An arginine is the most distinctive residue of this site: the only positively charged side chain in a patch otherwise made of greasy residues, small polar ones and a couple of aspartates. It sits on a helix beside two alanines, so a binder can approach it with a negative charge, a hydrogen-bonding group or a flat aromatic ring. The protein is a DUF4325 domain-containing protein from a Chloroflexota bacterium, and the binder is a nanobody, a single antibody domain that reaches its target mostly through three loops, CDR1, CDR2 and CDR3.

Target sequence: MDIALQAEPLYKDGSRSAGAQFAARLMAYLSESPDNRVVIDFSGVRTLGTGFADEAFGRLFLRLGAATFLSQLTFSNATRTVAASIDRAITMRVDSGASPEQFNNKVDS

Starting nanobody: QVQLVQSGGGLVQAGGSLRLSCAASVRSVILPFMGWYRQAPGKQRELVADITKAKLRVYADSGKGRFTISRDNAKNTVYLQMNRLKPEDTAVYYCHAVWKDGGEREAWGQGTQVTVSS

Predicted starting complex, target first:
């Protein structure tokens, strides 16, 4: 599944609620099979709103777990600014301890 | 100062594979961004792939589909696995890292030639 993020209505909305709906769509698809892959194309995306990034990617990371998220989801053409926003959203969710089992095994080492 | 030391590269026939490695001189902190750029003769240096501290992988179109970036945070080492190589992949490949130390800092590796013959 290839997603052009700039054209996505939920990204254009940009709200926290839209981020949660985007994550729910990804979660449904990615959870069906370990063979399912999503490539998100960030061409034309200059920033992500903090709430959108948190719900679309931070919370998704916790719910999918690190192994599924990192192996089945790929980002293309993201700037380092955008990638940093996503990485920070993930880190903040892991540090708050909502679902630590996948990430804690790596961090504790 | 952080130094980036690259290894790998060389001459390979089209359809072949290569693995590039790049190790940072520092082990006390995990670098937030490490990545690979390439520069063909007469062209601008372009991003191939980036990887974050949390191992989030980002690909430019040039690296999507055939290349895989990975990292070992304990060694501060980044890798680029390049499969199904084509003559248009011929370039000098550079490792790159960005971090903060008071301000934004960056380092480049020495470069390694990748040549793909038809």
């Amino acid at each position: 599944m290839d997603i052009a993020l700039q054209a996505e209505p939920l990204y254009k909305d940009g709200s926290r609620s839209a981020g949660a709906q985007f994550a729910a769509r990804l979660m449904a698809y990615l959870s069906e099979s370990p063979d399912n892959r999503v490539v998100i194309d960030f061409s034309g995306v200059r920033t992500l709103g903090t709430g959108f990034a948190d719900e679309a990617f931070g919370r998704l990371f916790l719910r999918l777990g690190a192994a599924t998220f990192l192996s089945q989801l790929t980002f293309s053409n993201a700037t380092r600014t955008v990638a940093a926003s996503i990485d920070r959203a993930i880190t903040m969710r892991v540090d708050s301890g909502a679902s630590p089992e996948q990430f804690n095994n790596k961090v504790d080492s | 100062q952080v130094q980036l030391v690259q290894s790998g590269g060389g001459l390979v026939q089209a359809g072949g594979s290569l693995r590039l490695s790049c190790a940072a001189s520092v082990r006390s902190v995990i670098l937030p961004f490490m990545g690979w750029y390439r520069q063909a003769p007469g062209k601008q240096r372009e991003l191939v792939a980036d990887i974050t501290k949390a191992k989030l992988r980002v690909y430019a179109d040039s690296g999507k589909g055939r290349f895989t970036i990975s990292r070992d945070n304990a060694k501060n080492t980044v890798y680029l696995q390049m499969n199904r190589l084509k003559p248009e992949d011929t370039a000098v490949y550079y490792c790159h890292a960005v971090w903060k130390d008071g301000g934004e800092r960056e380092a480049w590796g020495q470069g390694t030639q990748v040549t793909v013959s038809s």

Each verdict on binding here was read from a computed score for a modelled interface; the structures are models too, and nothing was measured. Numbering simply counts along each chain, so it doesn't follow the usual antibody schemes.

The arginine is the target's Arg80. In the starting model, the binder's Asp50 formed a salt bridge with it, His96 hydrogen-bonded to it, and Phe33 and Val98 packed against it. CDR2 did most of the remaining work. Thr52 and the backbone of Ala54 hydrogen-bonded to the target's Asp87, Leu56 sat against Phe75 and Ile86, and Tyr59 paired backbone to backbone with Phe75 and Asn77 on the target's edge. Each variant below was built on the best design so far, called the parent sequence.

The first variant carried His96Leu, in CDR3. His96 had been hydrogen-bonding to the target's Arg80, a bond that leucine's side chain can't make. The predicted effect was positive, and the variant became the parent sequence. Leu96 was left with only slight contact to Arg80, but the binder's Tyr37 now formed a hydrogen bond with that arginine, which may have made up for the lost one.

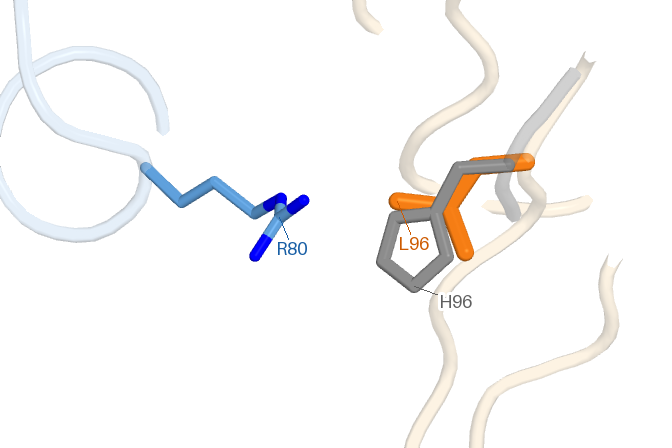
His96Leu in the binder beside the target's Arg80, with the old side chain in gray, the new one in orange and the target in blue. In every panel, a dashed line is a polar contact in that particular model; the discussion ignores those that don't recur across predictions.

Next came Tyr59Trp in CDR2 together with Val98Tyr in CDR3. Tyr59 packed on the target's Thr74 and held the backbone pairing with Phe75 and Asn77, while Val98 rested on Arg80. Together the two substitutions were predicted to be strongly harmful, and the parent sequence stayed. The model couldn't settle on a placement for the binder, so there were no new contacts to read. Both new side chains are bulkier than the old ones, and crowding is a reasonable guess.

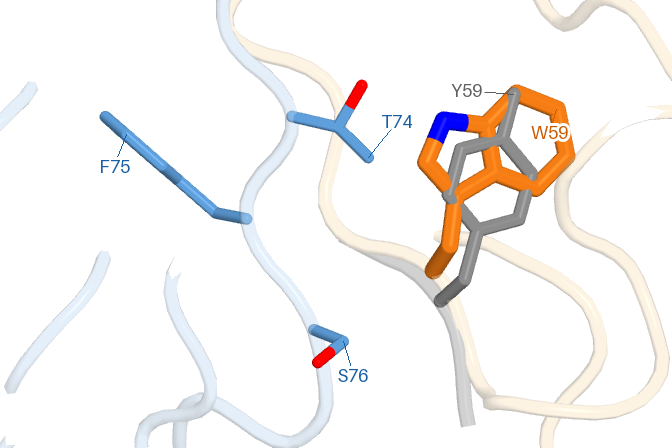
Tyr59Trp in the binder, with the target's Thr74, Phe75 and Ser76.

Ala54Val was then tried alone. Ala54, in the middle of CDR2, touched the target through its backbone, which hydrogen-bonded to Asp87. This variant came out behind in the prediction, and the parent sequence was kept. Oddly, Val54 held on to the backbone bond and also packed on Asp87 and Ile90, so the contacts don't explain the loss.

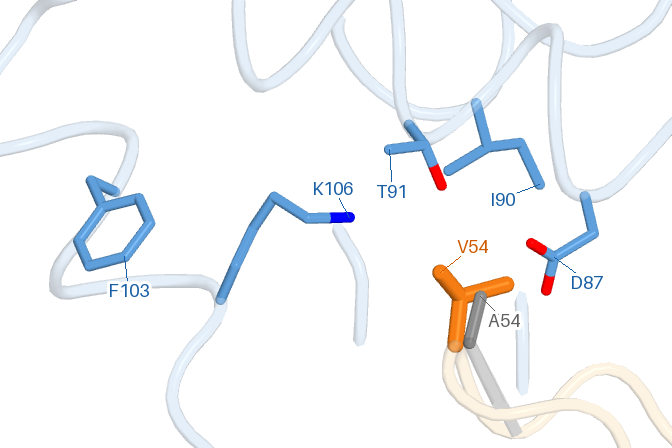
Ala54Val in the binder, near the target's Asp87, Ile90 and Thr91.

The same Ala54Val returned with a neighboring substitution, Lys55Gly. Lys55 had only grazed the target, near Leu70, Asn105 and Lys106. This time predicted affinity was higher, and the pair was carried forward. Val54 made the same contacts as before, the binder shifted somewhat on the target, and the binder's Val58 now also packed on Phe75. Since Ala54Val alone had fallen short, the gain depended on Lys55Gly being present. Perhaps glycine, with no side chain, gave the loop room to settle.

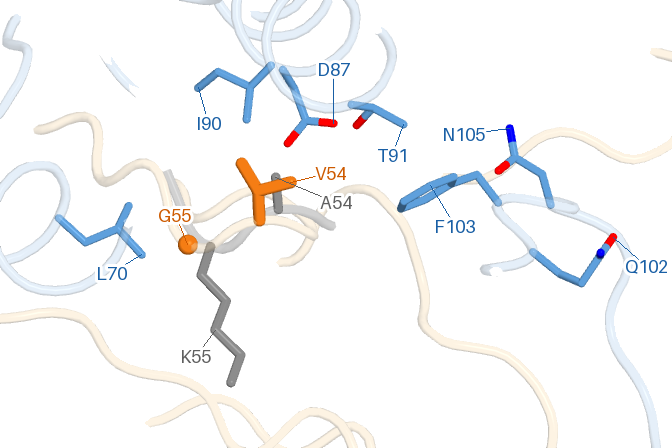
Ala54Val and Lys55Gly in the binder, near the target's Leu70, Asp87 and Ile90.

Ser28Gly moved attention to CDR1. Ser28 made no lasting contact with the target. The substitution was predicted to be harmless, with binding about the same, and the parent sequence didn't change. Gly28 made no lasting contact either, which fits a position that sits off the interface.

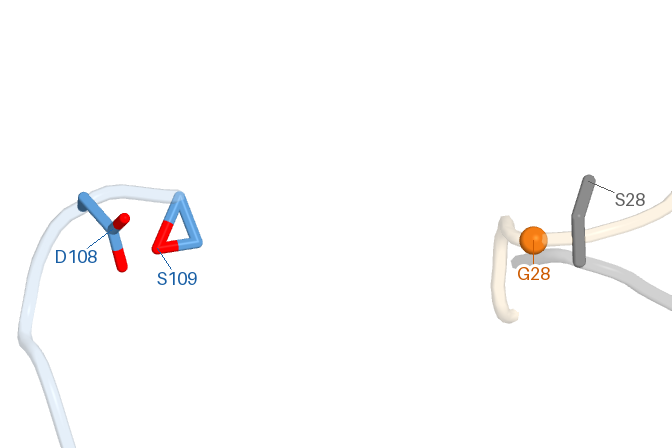
Ser28Gly in the binder, with the target's Asp108 and Ser109.

Three substitutions then came together: Ile30Ser in CDR1, Lys53Gly in CDR2, and Leu96His, which restored the original histidine in CDR3. Ile30 didn't touch the target, Lys53 brushed Asp87, and Leu96 had slight contact with Arg80. The set was predicted to strengthen binding, and it became the new parent sequence. Gly53 now hydrogen-bonded to Asp87 through its backbone, and His96 regained its hydrogen bond to Arg80. These two new polar contacts are the likeliest source of the gain, but the trial can't divide the credit among the three.

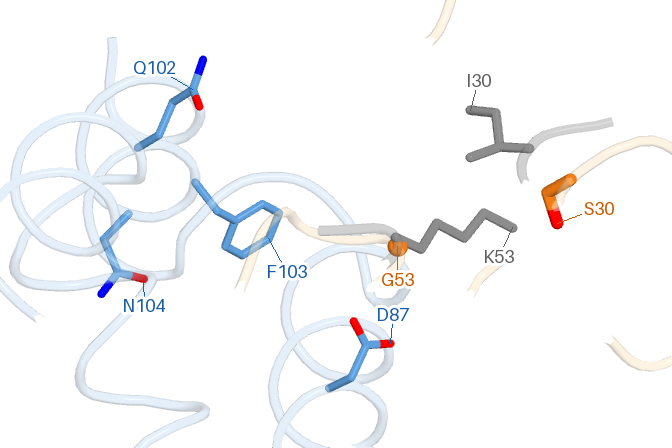
Lys53Gly and Ile30Ser in the binder, with the target's Asp87, Gln102 and Phe103.

The next variant changed three CDR2 residues facing the target: Asp50Gln, Arg57Val and Val58Ile. Asp50 held the salt bridge to Arg80. Arg57's side chain hydrogen-bonded to the backbone of Leu70 while its own backbone paired with Phe75, and Val58 packed on Phe75 and Ala78. Predicted affinity was far lower, so the parent sequence stood. Gln50 only grazed Arg80, and Val57 kept little more than a brush with Phe75. Ile58 did add Ala83 to its packing, and the binder's Glu104 formed a new salt bridge with Arg80, but His96 lost its bond there. Trading two charged side chains for uncharged ones probably cost more than these gains returned.

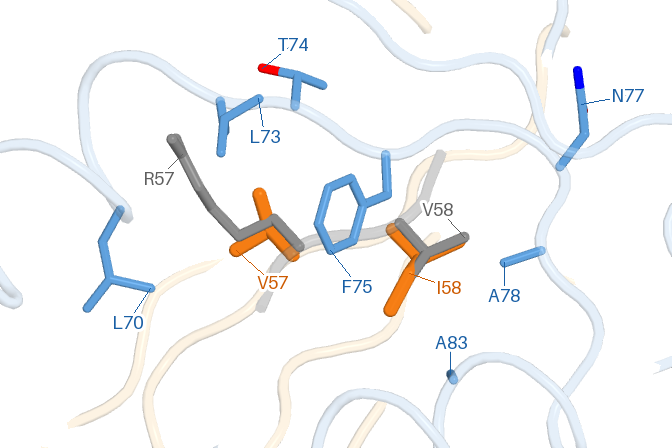
Val58Ile and Arg57Val in the binder, near the target's Leu70, Phe75, Ala78 and Ala83.

Leu56Phe and Tyr59Gln followed, both in CDR2. Leu56 was by now nestled among the target's Phe69, Phe75, Ile86, Asp87 and Ile90, while Tyr59 contributed its backbone pairing with Phe75 and Asn77. The pair was predicted to weaken binding severely, and it was dropped. Phe56 stayed in the greasy pocket, exchanging Phe69 for Ala83, and Gln59 kept the backbone pairing. Nearby, however, Arg57 lost its backbone bond to Phe75, and Val58 no longer packed there. The larger ring at 56 may have pushed the strand out of line, though Tyr59Gln could share the blame.

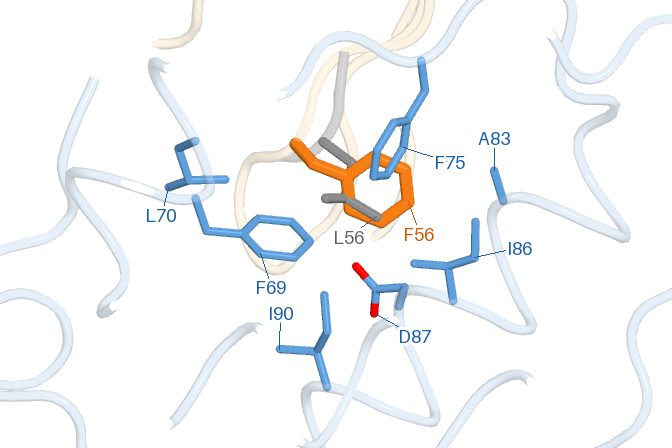
Leu56Phe in the binder, with the target's Phe69, Phe75, Ile86 and Ile90.

Four substitutions came next, all away from the main contacts: Pro32Ser and Met34Leu in CDR1, Lys100Glu and Arg105Lys in CDR3. Only Met34 came near the target at all, with a slight touch on Arg80. The variant came out ahead in the prediction and became the parent sequence. None of the four new residues touched the target. Elsewhere, Arg57's side chain gained a hydrogen bond to the backbone of Ser71, while His96 again lost its bond to Arg80. The contacts give no clear reason for the improvement, and no single substitution can claim it.

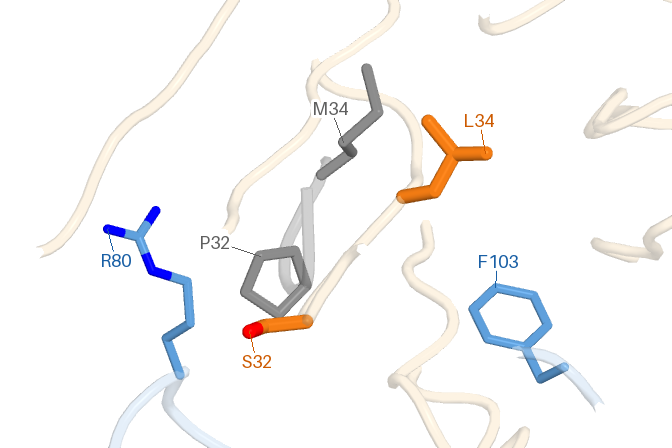
Met34Leu and Pro32Ser in the binder, with the target's Arg80 and Phe103.

Val54Tyr and Tyr59Val put an aromatic ring in at one end of CDR2 and took one out at the other. Val54 packed on Asp87 and Ile90 and hydrogen-bonded to Asp87 through its backbone; Tyr59 packed on Thr74 and paired with Phe75 and Asn77. The predicted effect was strongly negative, and the parent sequence remained. Tyr54 actually reached further, to Thr91 and Val94, and His96 recovered its bond to Arg80. But the binder shifted, Gly53 lost its backbone bond to Asp87, and Val59 no longer packed on Thr74. The bulk of Tyr54 may have forced that shift.

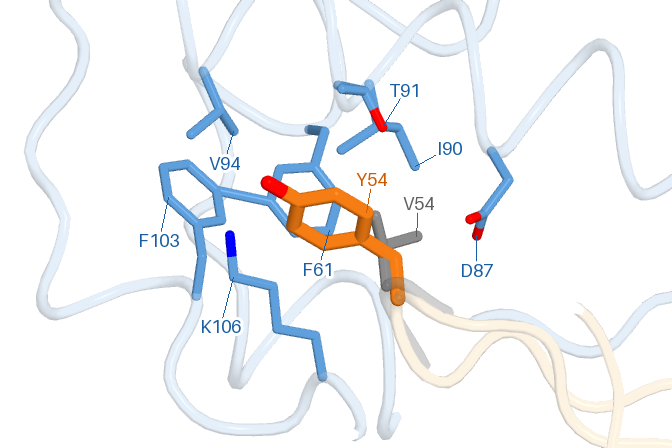
Val54Tyr in the binder, near the target's Asp87, Ile90, Thr91 and Val94.

Another variant combined Ser30Thr with Val54Ala and Gly55Lys, the last two returning CDR2 to its starting residues at those positions. Ser30 touched nothing, Val54 had its packing and backbone bond, and Gly55 only grazed Leu70. Together they were predicted to be very harmful, and the parent sequence held. Ala54 kept the backbone bond but lost the packing on Asp87 and Ile90, and Lys55 only skimmed Leu70 and Asp87. Gly53's bond to Asp87 disappeared, as did Arg57's to Ser71. Losing valine's greasy surface is one plausible cause among the three changes.

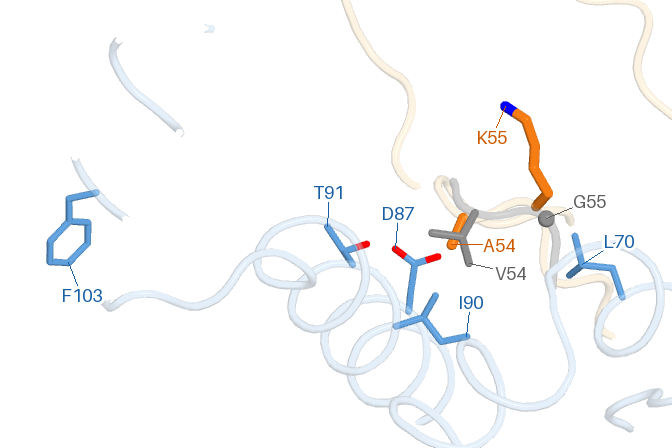
Val54Ala and Gly55Lys in the binder, near the target's Leu70, Asp87 and Ile90.

Leu31Gln, Phe33Val, Arg57Ile and Val58Leu were tried as a set. Leu31 made no lasting contact, but Phe33 packed on Arg80, Ala83 and Ala84, Arg57 bonded to the backbone of Leu70 and Ser71, and Val58 packed on Phe75 and Ala78. The set came out far behind in the prediction and went no further. The model found no placement it could trust. Removing both an aromatic ring and a charged, hydrogen-bonding side chain from the interface likely left too little to hold it.

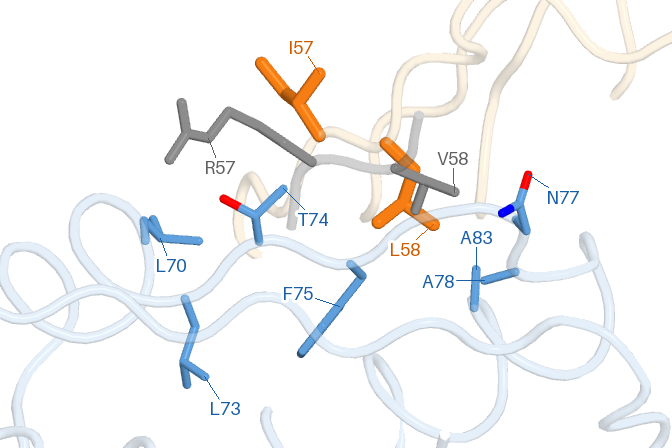
Val58Leu and Arg57Ile in the binder, near the target's Leu70, Phe75, Ala78 and Ala83.

Another set of four joined Leu31Val, Thr52Asn, Tyr59His and Val98Ala. Leu31 was idle, Thr52 both packed on and hydrogen-bonded to Asp87, Tyr59 covered Thr74, and Val98 rested on Arg80. Predicted affinity was much lower, and the parent sequence was retained. Again no reliable pose emerged. Three contact residues had changed at once, two of them to smaller side chains, so lost packing is a fair suspicion, but no one substitution can be singled out.

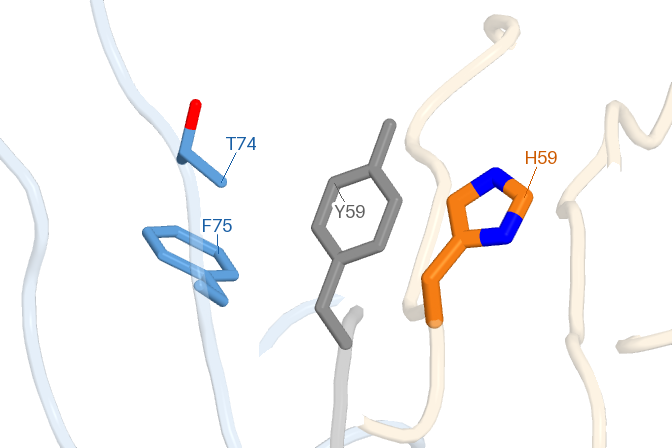
Tyr59His in the binder, with the target's Thr74 and Phe75.

Val58Ser and Tyr59Gln replaced two neighbors with more polar residues. Val58 packed on Phe75 and Ala78, and Tyr59 on Thr74. The pair was predicted to weaken binding greatly, and the parent sequence stayed in place. Ser58 still touched Phe75, and its side chain now bonded to the backbone of Ala78. Gln59 kept its backbone pairing but not its packing on Thr74, and Arg57 lost its bond to Ser71. The new hydrogen bond apparently didn't repay the lost greasy contact.

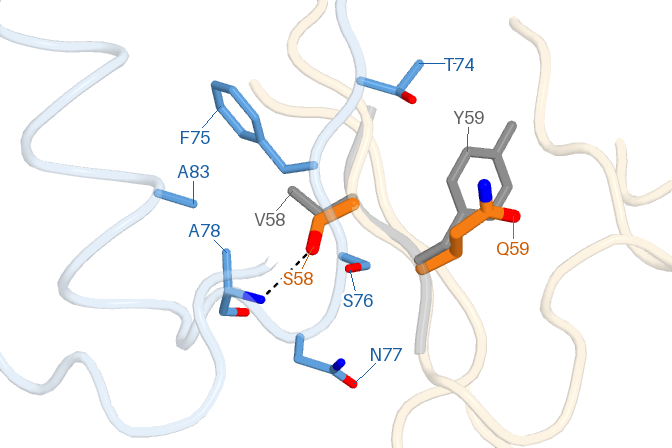
Tyr59Gln and Val58Ser in the binder, near the target's Thr74, Phe75, Asn77 and Ala78.

Thr52Phe, Val54Ile and His96Trp all made side chains larger. Thr52 held Asp87, Val54 packed on Asp87 and Ile90, and His96 grazed Arg80. Here too the prediction was strongly negative, and the set was not adopted. Trp96 packed on Arg80, but Phe52 swapped its Asp87 contacts for Ala83, and Ile54 moved onto Phe61 and Leu70. The binder shifted, Gly53 lost its bond to Asp87, and Phe33 came off Ala84. The added bulk may have displaced the loop from Asp87.

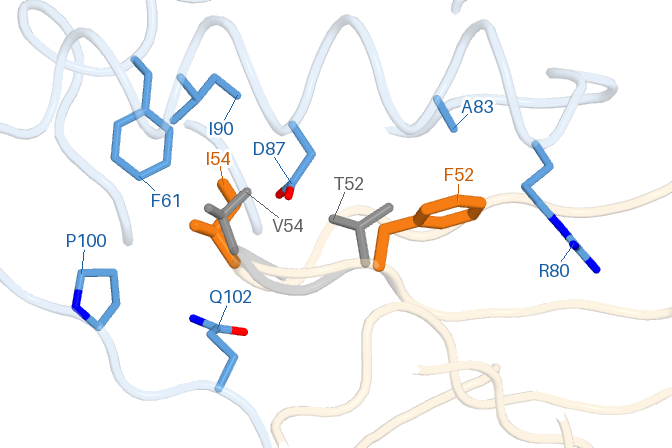
Val54Ile and Thr52Phe in the binder, near the target's Phe61, Ala83, Asp87 and Ile90.

Gly55Ile was tested alone. Gly55 barely met the target, at Leu70. Even so, the substitution was predicted to be severely harmful, and glycine was kept. No dependable pose came back. A branched, bulky side chain probably doesn't fit where the loop runs close to the target.

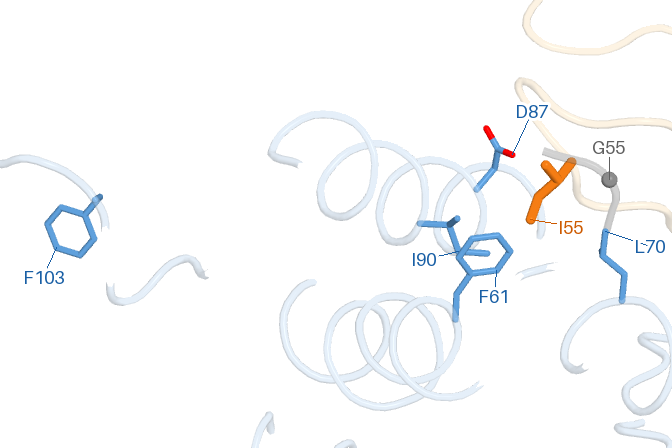
Gly55Ile in the binder, near the target's Leu70, Asp87 and Ile90.

Leu56Tyr, also alone, changed the residue set among Phe69, Phe75, Ile86, Asp87 and Ile90. Binding was predicted to be far weaker, so Leu56 remained. The model lost its confident placement here as well. Tyrosine is larger than leucine and carries a polar hydroxyl, which may suit this mostly greasy pocket poorly.

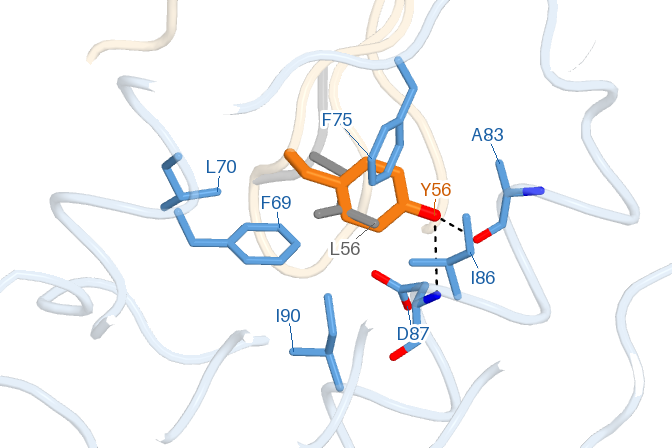
Leu56Tyr in the binder, with the target's Phe69, Phe75, Ile86 and Ile90.

The overall best was therefore the variant that had added Pro32Ser, Met34Leu, Lys100Glu and Arg105Lys to the earlier gains. Its predicted binding was far stronger than the starting design's.

Final nanobody: QVQLVQSGGGLVQAGGSLRLSCAASVRSVSLSFLGWYRQAPGKQRELVADITGVGLRVYADSGKGRFTISRDNAKNTVYLQMNRLKPEDTAVYYCHAVWEDGGEKEAWGQGTQVTVSS

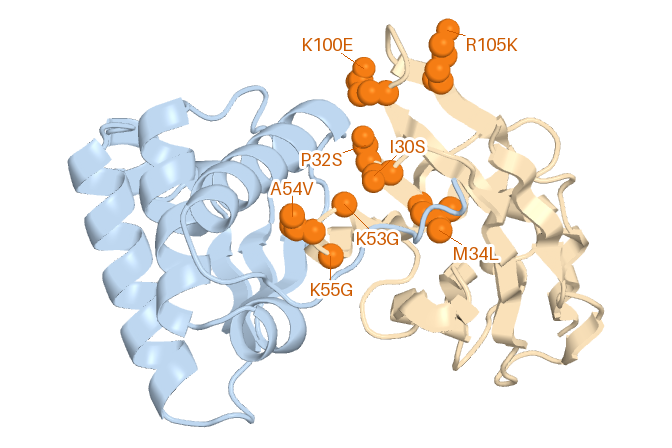
The whole final complex, with the target in pale blue, the binder in pale orange and the side chains that differ from the start as orange spheres.

What the predictions favored for this target was a compact, closely fitted CDR2. Position 56 wanted leucine among Phe69, Phe75, Ile86 and Ile90: tyrosine alone was strongly disfavored, and phenylalanine fared badly alongside another change. Position 55 wanted glycine, since isoleucine alone was just as costly. Position 54 favored valine over alanine once Gly55 was beside it, while tyrosine and isoleucine there appeared only in losing combinations. At 52 and 53, threonine and glycine held Asp87, and several failed variants lost the Gly53 bond.

Further along, Arg57 supplied hydrogen bonds to the target's backbone, Val58 a modest greasy contact, and Tyr59 packing on Thr74. Every replacement at these three positions fell in a losing group, so each looks worth keeping, though none was tested alone. The same caution applies to Phe33 and Val98, which cover Arg80. That arginine also favored a negative partner: Asp50 in the starting model, Glu104 in the final one. Position 96 was more forgiving, as histidine and leucine each appeared in improved designs.

The things to avoid, then, are extra bulk in the middle of CDR2 and the loss of several contact residues at once. New contacts alone were a poor guide, because several variants gained them and still fell behind. Some gains also came with changes at residues that never touched the target, so positions outside the interface deserve a trial too.